# Mutating a nanobody against Arabidopsis At4g08455

The target was At4g08455, a BTB/POZ domain-containing protein from Arabidopsis thaliana. The site in question was a mostly helical surface that mixed hydrophobic, polar and charged side chains.

Target sequence: MRCISCREEYLPRNAGTCKECYVEAGETEEELKREIDDLKAKVAFLRLSSSLDHGTSSTSRSFTDVVLIASEDNAGSPPIPAHKSVLVSRSPVFKAMLENEMEESLSGTIKISDVSYDALRTFVYYLYTAEACLDEQMACDLLVMSEKYQVKHLKSYCERFLVTKLSPDNSLMTYAFAHQHNAKHVLDAALSQIVENMDKLTKREEYMELVEKDPRLIVEIYEAYLSKQVNTAAGGTSTSKTS

Starting nanobody (VHH) sequence: EVQLVESGGGLVQPGGSLRLSCAASGFTFSKYAMYWVRQAPGKGLEWVSEISSSGSYTKYPDSVKGRFTISRDNAKNTLYLQMNSLRPEDTAVYYCAAGSYRPFAPDSEYFDYRGQGTLVTVSS

A model of the two together, with the target as the first chain:
Amino acid sequence: MRCISCREEYLPRNAGTCKECYVEAGETEEELKREIDDLKAKVAFLRLSSSLDHGTSSTSRSFTDVVLIASEDNAGSPPIPAHKSVLVSRSPVFKAMLENEMEESLSGTIKISDVSYDALRTFVYYLYTAEACLDEQMACDLLVMSEKYQVKHLKSYCERFLVTKLSPDNSLMTYAFAHQHNAKHVLDAALSQIVENMDKLTKREEYMELVEKDPRLIVEIYEAYLSKQVNTAAGGTSTSKTS
Amino acid sequence: EVQLVESGGGLVQPGGSLRLSCAASGFTFSKYAMYWVRQAPGKGLEWVSEISSSGSYTKYPDSVKGRFTISRDNAKNTLYLQMNSLRPEDTAVYYCAAGSYRPFAPDSEYFDYRGQGTLVTVSS
């Protein structure tokens, strides 16, 4: 039997990979796993206290000097303690707010409207850890916040998540959201999905609802569709679209 | 980065000979099976030759058997194809390729790596 990788003759033990090729791949995998674990330990060492996950910490041992409040959540949401130095280093908007002796700098309180406590807590956690537990709704909420506070890393993170969740079923709604919030990577991905499934999507009730709500988006979709049909008919040659 | 660079193509008369070379870099050459494939004008890829990682096993289709000889030099990271008794139907772009051979895959996934190719023209 011959190995599918090296084409050397071997006794059949694996489904077409010789023992040497199989073992070498396993050794490479183990080296990568060890490197990942080492990087995780370095990140854990650099991470700030997990006490910032508790919005009601009453101790001063964390040296927090500002609180954030989800003011529209009126459910008595606990304040989220934070460090001005972290907020300033992650967001030009917080930098301007906290360094220029504005009301928030003097009071030590930042009130944020139109956000749930869970979204605000997840946003602050991301500023400390670069991690967030996302679902589709949380990714949308955090994308809006990342734009407002100019946290580019978080915006990119949310965009990548929304692209991975893209399907024909949600492409129209995702396109409208991305258009509204200037989420270019999501916008481009959703538009491509729509154009590839145009014959199915134009028959859906969501399509008719979009025609009524914002016909400019429909014009943009049709212009992209017509442009693709002209290019396909004229050339038939794909071009690389690298950033 | 994996690179496969073919050379030695050109114009030759029927019955003539050419020797193609392929310089490999960016991977452990001695651990990979190597291949020559060709594409005649307006046609798909055709497998031309196979050599195992040590060079102990070679294989040819009937169309070139006895005329073409694949060889490798693992010390120089170089693959060769000696082509004798060339015919007009051997006119094609010849590619050096490495990795798993997938004869039913699309041309872009036929091998793990493929070079840019070198043109061989057999005509009087």
């Amino acid at each position: 039997m011959r190995c599918i990788s090296c084409r050397e003759e071997y006794l059949p033990r694996n489904a077409g990979t010789c023992k040497e090729c199989y073992v070498e791949a396993g050794e490479t995998e183990e080296e990568l796993k060890r490197e990942i674990d080492d990087l995780k330990a370095k990140v854990a060492f650099l991470r700030l206290s997990s006490s910032l996950d508790h919005g009601t910490s009453s101790t001063s041992r964390s040296f927090t000097d500002v609180v954030l409040i989800a003011s529209e959540d009126n459910a008595g949401s606990p304040p989220i303690p934070a460090h001005k130095s972290v907020l300033v280093s992650r967001s030009p908007v917080f930098k301007a707010m906290l360094e220029n002796e504005m009301e928030e700098s003097l009071s030590g309180t930042i009130k944020i409207s139109d956000v749930s406590y869970d979204a605000l807590r997840t946003f602050v956690y991301y500023l400390y850890t670069a991690e967030a537990c996302l679902d589709e709704q949380m990714a949308c909420d955090l994308l809006v916040m990342s734009e407002k506070y100019q946290v580019k890393h978080l915006k990119s993170y949310c965009e990548r998540f929304l692209v991975t969740k893209l399907s024909p079923d949600n492409s129209l709604m995702t396109y409208a959201f991305a258009h509204q919030h200037n989420a270019k990577h999501v916008l481009d991905a959703a538009l491509s999905q729509i154009v590839e499934n145009m014959d199915k999507l134009t028959k859906r009730e969501e399509y008719m609802e979009l025609v009524e709500k914002d016909p400019r988006l429909i014009v943009e979709i049709y212009e992209a569709y017509l442009s693709k049909q002209v290019n396909t008919a004229a050339g038939g040659t794909s071009t690389s679209k690298t950033s | 980065e994996v690179q496969l660079v073919e050379s030695g193509g050109g114009l030759v008369q029927p019955g003539g000979s050419l020797r193609l070379s392929c310089a490999a870099s960016g991977f452990t050459f001695s651990k990979y099976a190597m291949y020559w494939v060709r594409q005649a004008p307006g046609k798909g890829l055709e497998w031309v030759s196979e050599i195992s990682s040590s060079g102990s096993y070679t294989k040819y289709p009937d169309s070139v058997k006895g005329r073409f000889t694949i060889s490798r030099d693992n010390a120089k990271n170089t693959l060769y194809l000696q082509m004798n008794s060339l015919r007009p139907e051997d006119t094609a772009v010849y590619y050096c390729a490495a990795g798993s051979y997938r004869p039913f895959a699309p041309d872009s996934e036929y091998f793990d790596y493929r070079g840019q190719g070198t043109l061989v023209t057999v005509s009087s």

All structures and binding effects were computed rather than measured, and may be mistaken. Numbering ran sequentially along each chain, without an antibody scheme. Each trial mutated the working design, the best nanobody so far, beginning with one that could not be placed reliably on the target.

## Trial 1: p.Ser52His and p.Tyr57Asp

There was reason to expect that p.Ser52His and p.Tyr57Asp, both in CDR2, left binding as poor as before. Neither design had a trustworthy orientation from which to read contacts, and the pair was dropped.

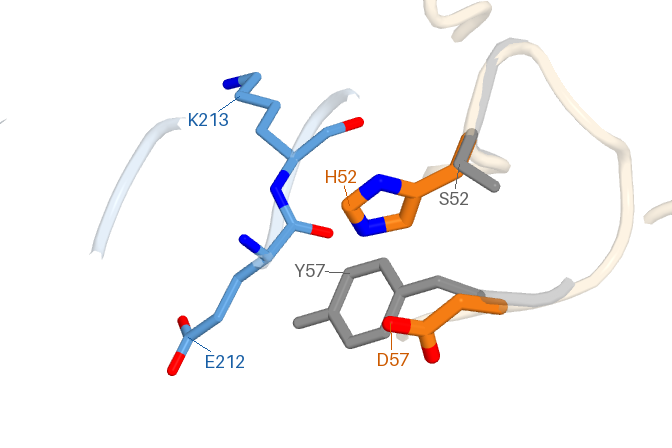
Binder mutations p.Ser52His and p.Tyr57Asp (old side chains gray, new orange) near target Glu212 and Lys213 (blue), with the old binder laid onto the new pose. Throughout, dashed lines are the polar contacts of just the one model drawn; a bond that most other predictions lack is treated as absent in the text.

## Trial 2: p.Lys31His and p.Tyr57Glu

The p.Lys31His and p.Tyr57Glu variant was assessed next, and its predicted binding was on par with the poor start. These CDR1 and CDR2 changes left the placement uncertain and were not kept.

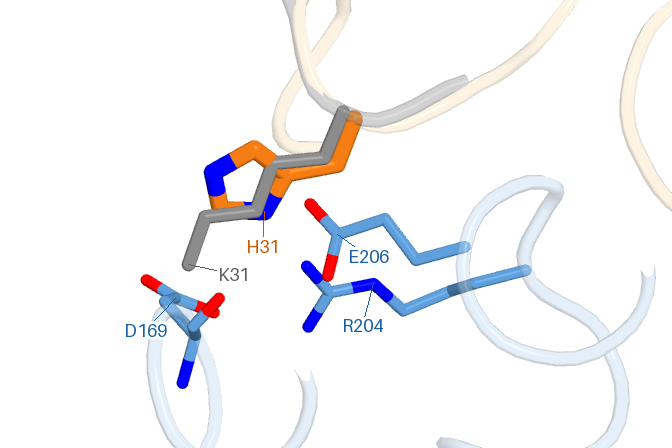
Binder p.Lys31His with target Asp169, Arg204 and Glu206, the old binder superposed on the new pose.

## Trial 3: p.Asp107Thr and p.Ser108Arg

For p.Asp107Thr with p.Ser108Arg, the computed effect on binding was strongly favorable. The nanobody now took a well-defined position, and this became the working design.

The local contacts did not explain the gain: Thr107 had no consistent partner, and Arg108 lay near the like charge of target Lys213. The pair may have altered CDR3's shape or charge balance.

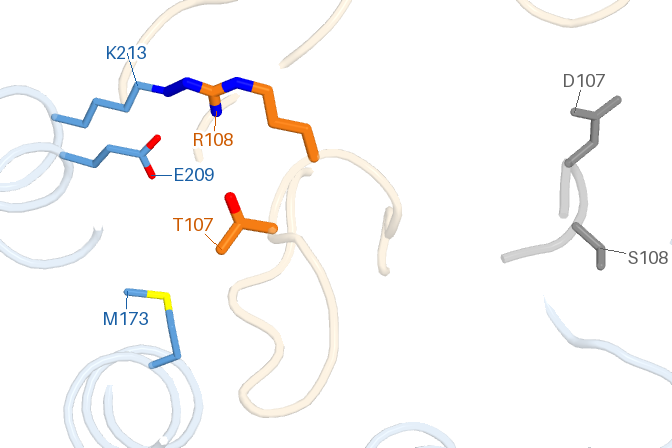
Binder p.Ser108Arg and p.Asp107Thr with target Met173, Glu209 and Lys213, the old binder superposed on the new pose.

## Trial 4: p.Tyr57Asp

With p.Tyr57Asp on the binder, predicted binding went down against the working design. The CDR2 tyrosine had rested against target Glu212 and Lys213, whereas aspartate put a negative charge beside Glu212. Lost packing and repulsion probably outweighed new hydrogen bonds from binder Tyr35 and Ser53 to Lys213. Binder Tyr101 also lost its hydrogen bond to target Asp214. Tyr57 stayed.

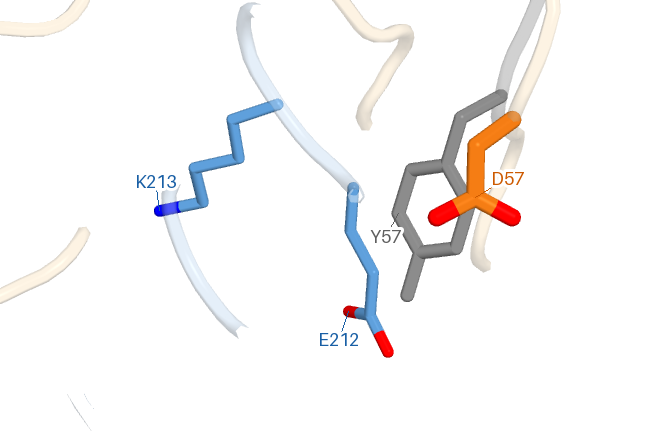
Binder p.Tyr57Asp with target Glu212 and Lys213.

## Trial 5: p.Ser53Gln and p.Glu109Gln

The modelled consequence of p.Ser53Gln and p.Glu109Gln was stronger binding. Ser53 in CDR2 had only grazed target Lys213 and Asp214, while the longer glutamine packed against Asp214 and hydrogen-bonded to it. Position 109 in CDR3 made no lasting contact either way.

Elsewhere, the binder's Lys31 backbone gained a hydrogen bond to target Gln180, and binder Arg108 no longer sat close to Lys213. Glutamine's reach at 53 was a plausible cause, though not tested alone. Both mutations were carried forward.

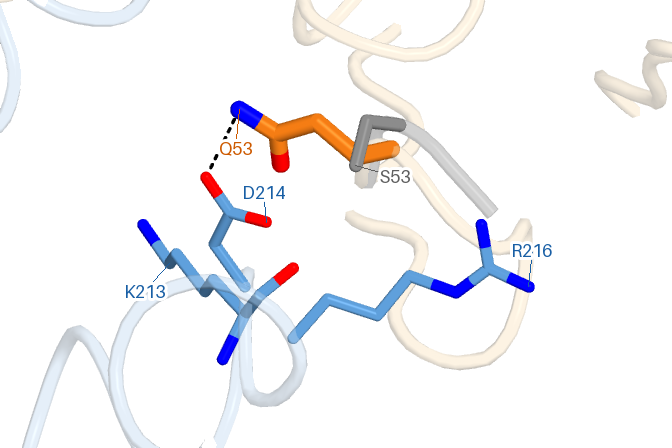
Binder p.Ser53Gln with target Lys213, Asp214 and Arg216.

## Trial 6: p.Ala33Asn and p.Arg108Lys

There were grounds to expect weaker binding from p.Ala33Asn and p.Arg108Lys. Asn33 in CDR1 brushed target Lys213 and Asp214, which alanine had not engaged, while position 108 remained free. Binder Tyr32 and Ser100 gained hydrogen bonds to target His181, but binder Tyr101 came off target Phe177. That aromatic packing may have mattered more. Neither mutation was kept.

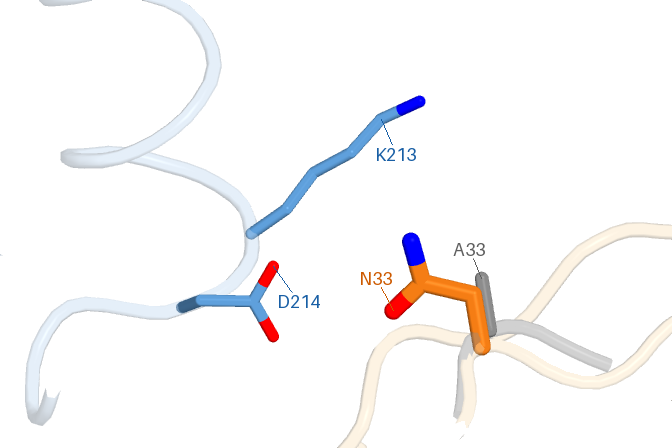
Binder p.Ala33Asn with target Lys213 and Asp214.

## Trial 7: p.Gly26Arg, p.Thr28His and p.Ser54Asp

The variant carrying p.Gly26Arg, p.Thr28His and p.Ser54Asp was predicted to bind about as well as the working design. None of the original residues had held the target. In CDR1, Arg26 still did not, while His28 hydrogen-bonded to target Asn182; in CDR2, Asp54 skimmed target Pro215 and Arg216. Further hydrogen bonds appeared elsewhere without evident benefit, perhaps because exposed polar groups merely traded water for protein. The working design stood.

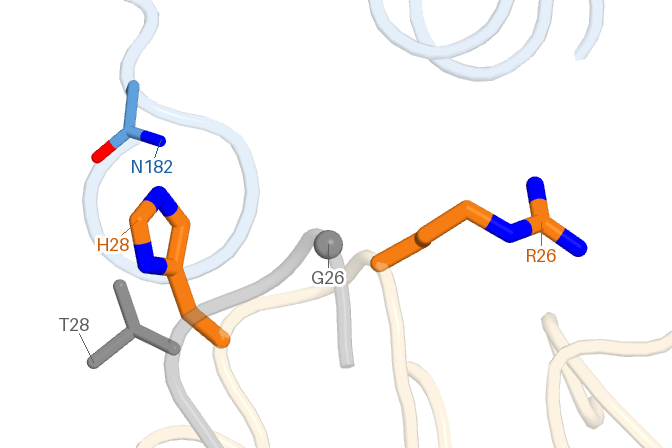
Binder p.Thr28His and p.Gly26Arg with target Asn182.

## Trial 8: p.Lys31Arg, p.Gln53Ser and p.Arg108Lys

For p.Lys31Arg, p.Gln53Ser and p.Arg108Lys, the computed effect on binding was unfavorable. Arg31 reproduced lysine's contacts with target His179, Gln180 and Asn182, and Lys108 found no partner. Ser53, however, gave up the hydrogen bond and packing with target Asp214. That made the shortened side chain the likeliest cause, and the set was discarded.

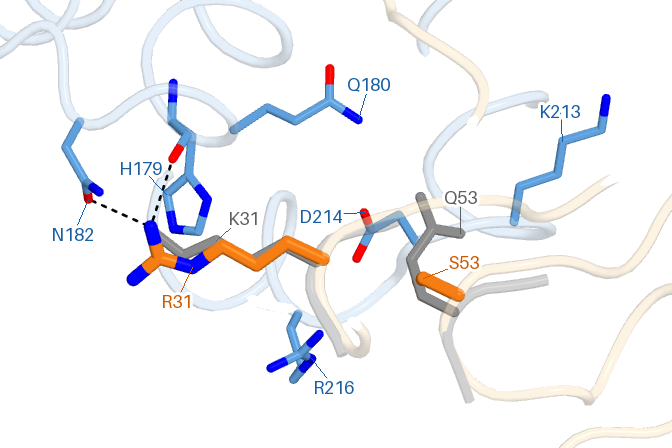
Binder p.Lys31Arg and p.Gln53Ser with target His179, Gln180, Asn182, Lys213, Asp214 and Arg216.

## Trial 9: p.Gly26Arg, p.Ser54Asp and p.Ala105Ser

The predicted consequence of p.Gly26Arg, p.Ser54Asp and p.Ala105Ser was strengthened binding. In CDR3, Ala105 had scarcely reached target Gln137, and serine, with its added hydroxyl, hydrogen-bonded to it. Arg26 remained unengaged, Asp54 grazed target Pro215, and binder Lys31 lost its packing against target His179.

Because the first two mutations had appeared in the neutral trial 7, Ser105 seemed the likely contributor, although it was not isolated. All three entered the working design.

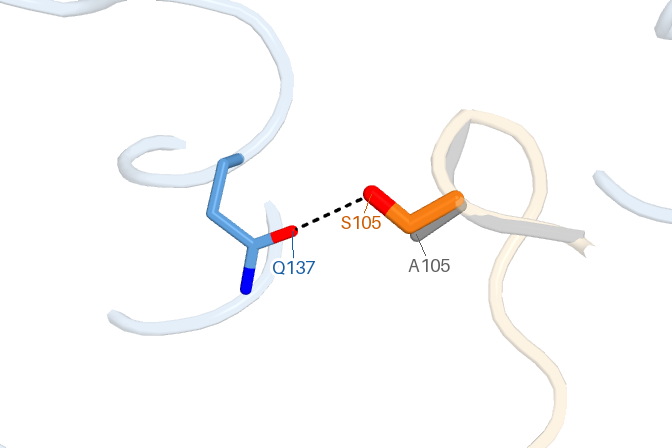
Binder p.Ala105Ser with target Gln137.

## Trial 10: p.Gln53Asn and p.Ser105Tyr

There was reason to expect that p.Gln53Asn and p.Ser105Tyr made binding far weaker. Locally, both looked comfortable. Asn53 retained the contacts with target Asp214 and added a main-chain hydrogen bond with target Lys213. Tyr105 lay against target Gln137, bonding to its backbone and to target Asp141.

Yet binder Tyr101 lost its packing with target Met173 and Leu217, as did binder Tyr57 with Lys213. The bulkier ring, the shorter amide or both may have shifted the nanobody away from those contacts. The pair was rejected.

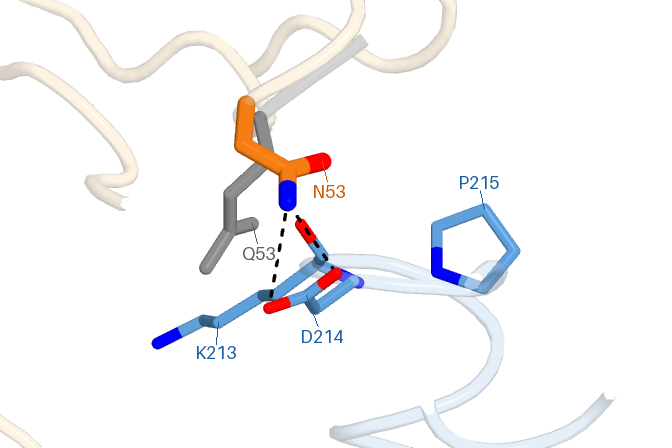
Binder p.Gln53Asn with target Lys213, Asp214 and Pro215.

## Trial 11: p.Thr28His and p.Arg108Lys

Assessed together, p.Thr28His and p.Arg108Lys gave predicted binding roughly on par with the working design. Histidine again made a hydrogen bond to target Asn182 that threonine lacked, again with no apparent return. Position 108 stayed out of contact, and neither mutation was adopted.

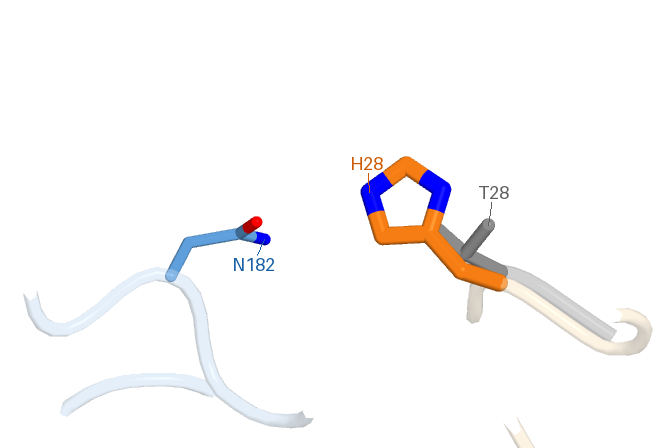
Binder p.Thr28His with target Asn182.

## Trial 12: p.Lys31His

For p.Lys31His alone, the modelled effect on binding was unfavorable. Lysine had hydrogen-bonded to the target's His179 backbone and to Asn182. Histidine lost both bonds, although it kept the main-chain bond to target Gln180, packed against target His179 and Arg216, and bonded to the latter. A long, flexible, cationic donor apparently suited this spot better than a short ring, and Lys31 remained.

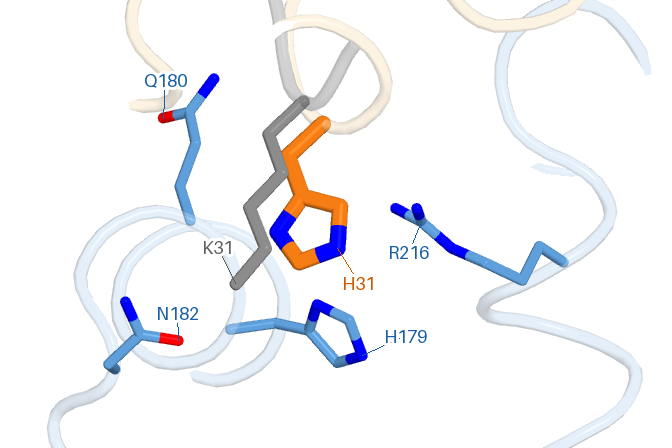
Binder p.Lys31His with target His179, Gln180, Asn182 and Arg216.

## Trial 13: p.Arg26Gly, p.Arg108Lys and p.Tyr110Trp

With p.Arg26Gly, p.Arg108Lys and p.Tyr110Trp on the binder, predicted binding was slightly down. Positions 26 and 108 had no stable contacts before or after. Tyr110 in CDR3 had packed against and hydrogen-bonded to target Gln137, and tryptophan, larger and lacking the hydroxyl, did neither. New packing by binder Val2, Lys31 and Tyr32 may have softened the loss. The set was not kept.

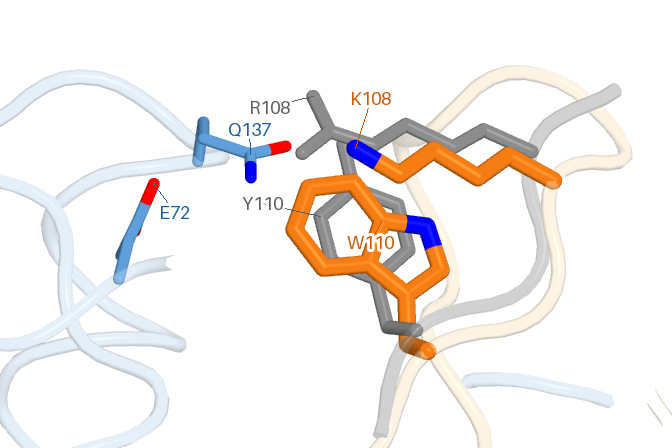
Binder p.Tyr110Trp and p.Arg108Lys with target Glu72 and Gln137.

## Trial 14: p.Arg26Gly, p.Arg108Lys and p.Phe111Trp

The computed consequence of p.Arg26Gly, p.Arg108Lys and p.Phe111Trp was slightly weakened binding. None of the replaced residues had engaged the target, and of the new ones only Trp111 in CDR3 brushed it, at Asp114. The contacts did not explain the decline, though the mutations shared with trial 13 may have carried a small cost. The working design was retained.

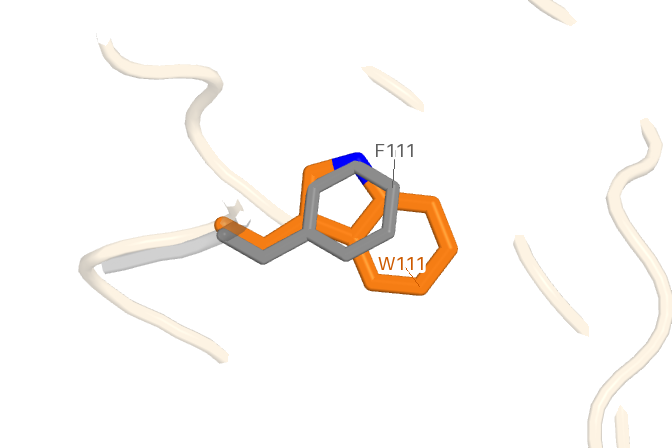
Binder p.Phe111Trp, with no target residue near enough to draw.

## The resulting design

The best design came from trial 9 and was predicted to bind far better than the start, with a confidently modelled interface. It carried p.Gly26Arg, p.Ser53Gln, p.Ser54Asp, p.Ala105Ser, p.Asp107Thr, p.Ser108Arg and p.Glu109Gln.

Final sequence: EVQLVESGGGLVQPGGSLRLSCAASRFTFSKYAMYWVRQAPGKGLEWVSEISQDGSYTKYPDSVKGRFTISRDNAKNTLYLQMNSLRPEDTAVYYCAAGSYRPFSPTRQYFDYRGQGTLVTVSS

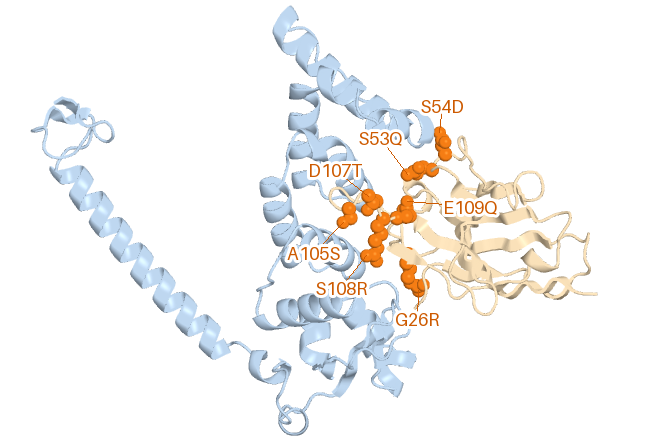
The whole final complex, target pale blue and binder pale orange, with side chains that differ from the start as orange spheres.

## What this target wanted from a binder

The predictions favored a hydrophobic CDR3 core, whose residues were never mutated. Binder Tyr101 lay against target Met173, Ala176, Phe177, Leu210 and Leu217, with Pro103 sharing that patch and Phe104 reaching target Cys140 and Leu162. Salt bridges joined binder Arg102 to target Asp141 and binder Glu50 to target Lys213.

Around this core, the models preferred a long cationic donor at binder position 31 and tyrosine at 57. With less certainty, they favored glutamine at 53 for target Asp214, and serine at 105 and tyrosine at 110 for target Gln137. Thr107 and Arg108 were favored as a pair despite making no final contact.

The predictions argued against aspartate at 57, histidine at 31, and Asn53 combined with Tyr105. Extra peripheral hydrogen bonds seemed to offer little, especially when Tyr101 lost packing in exchange.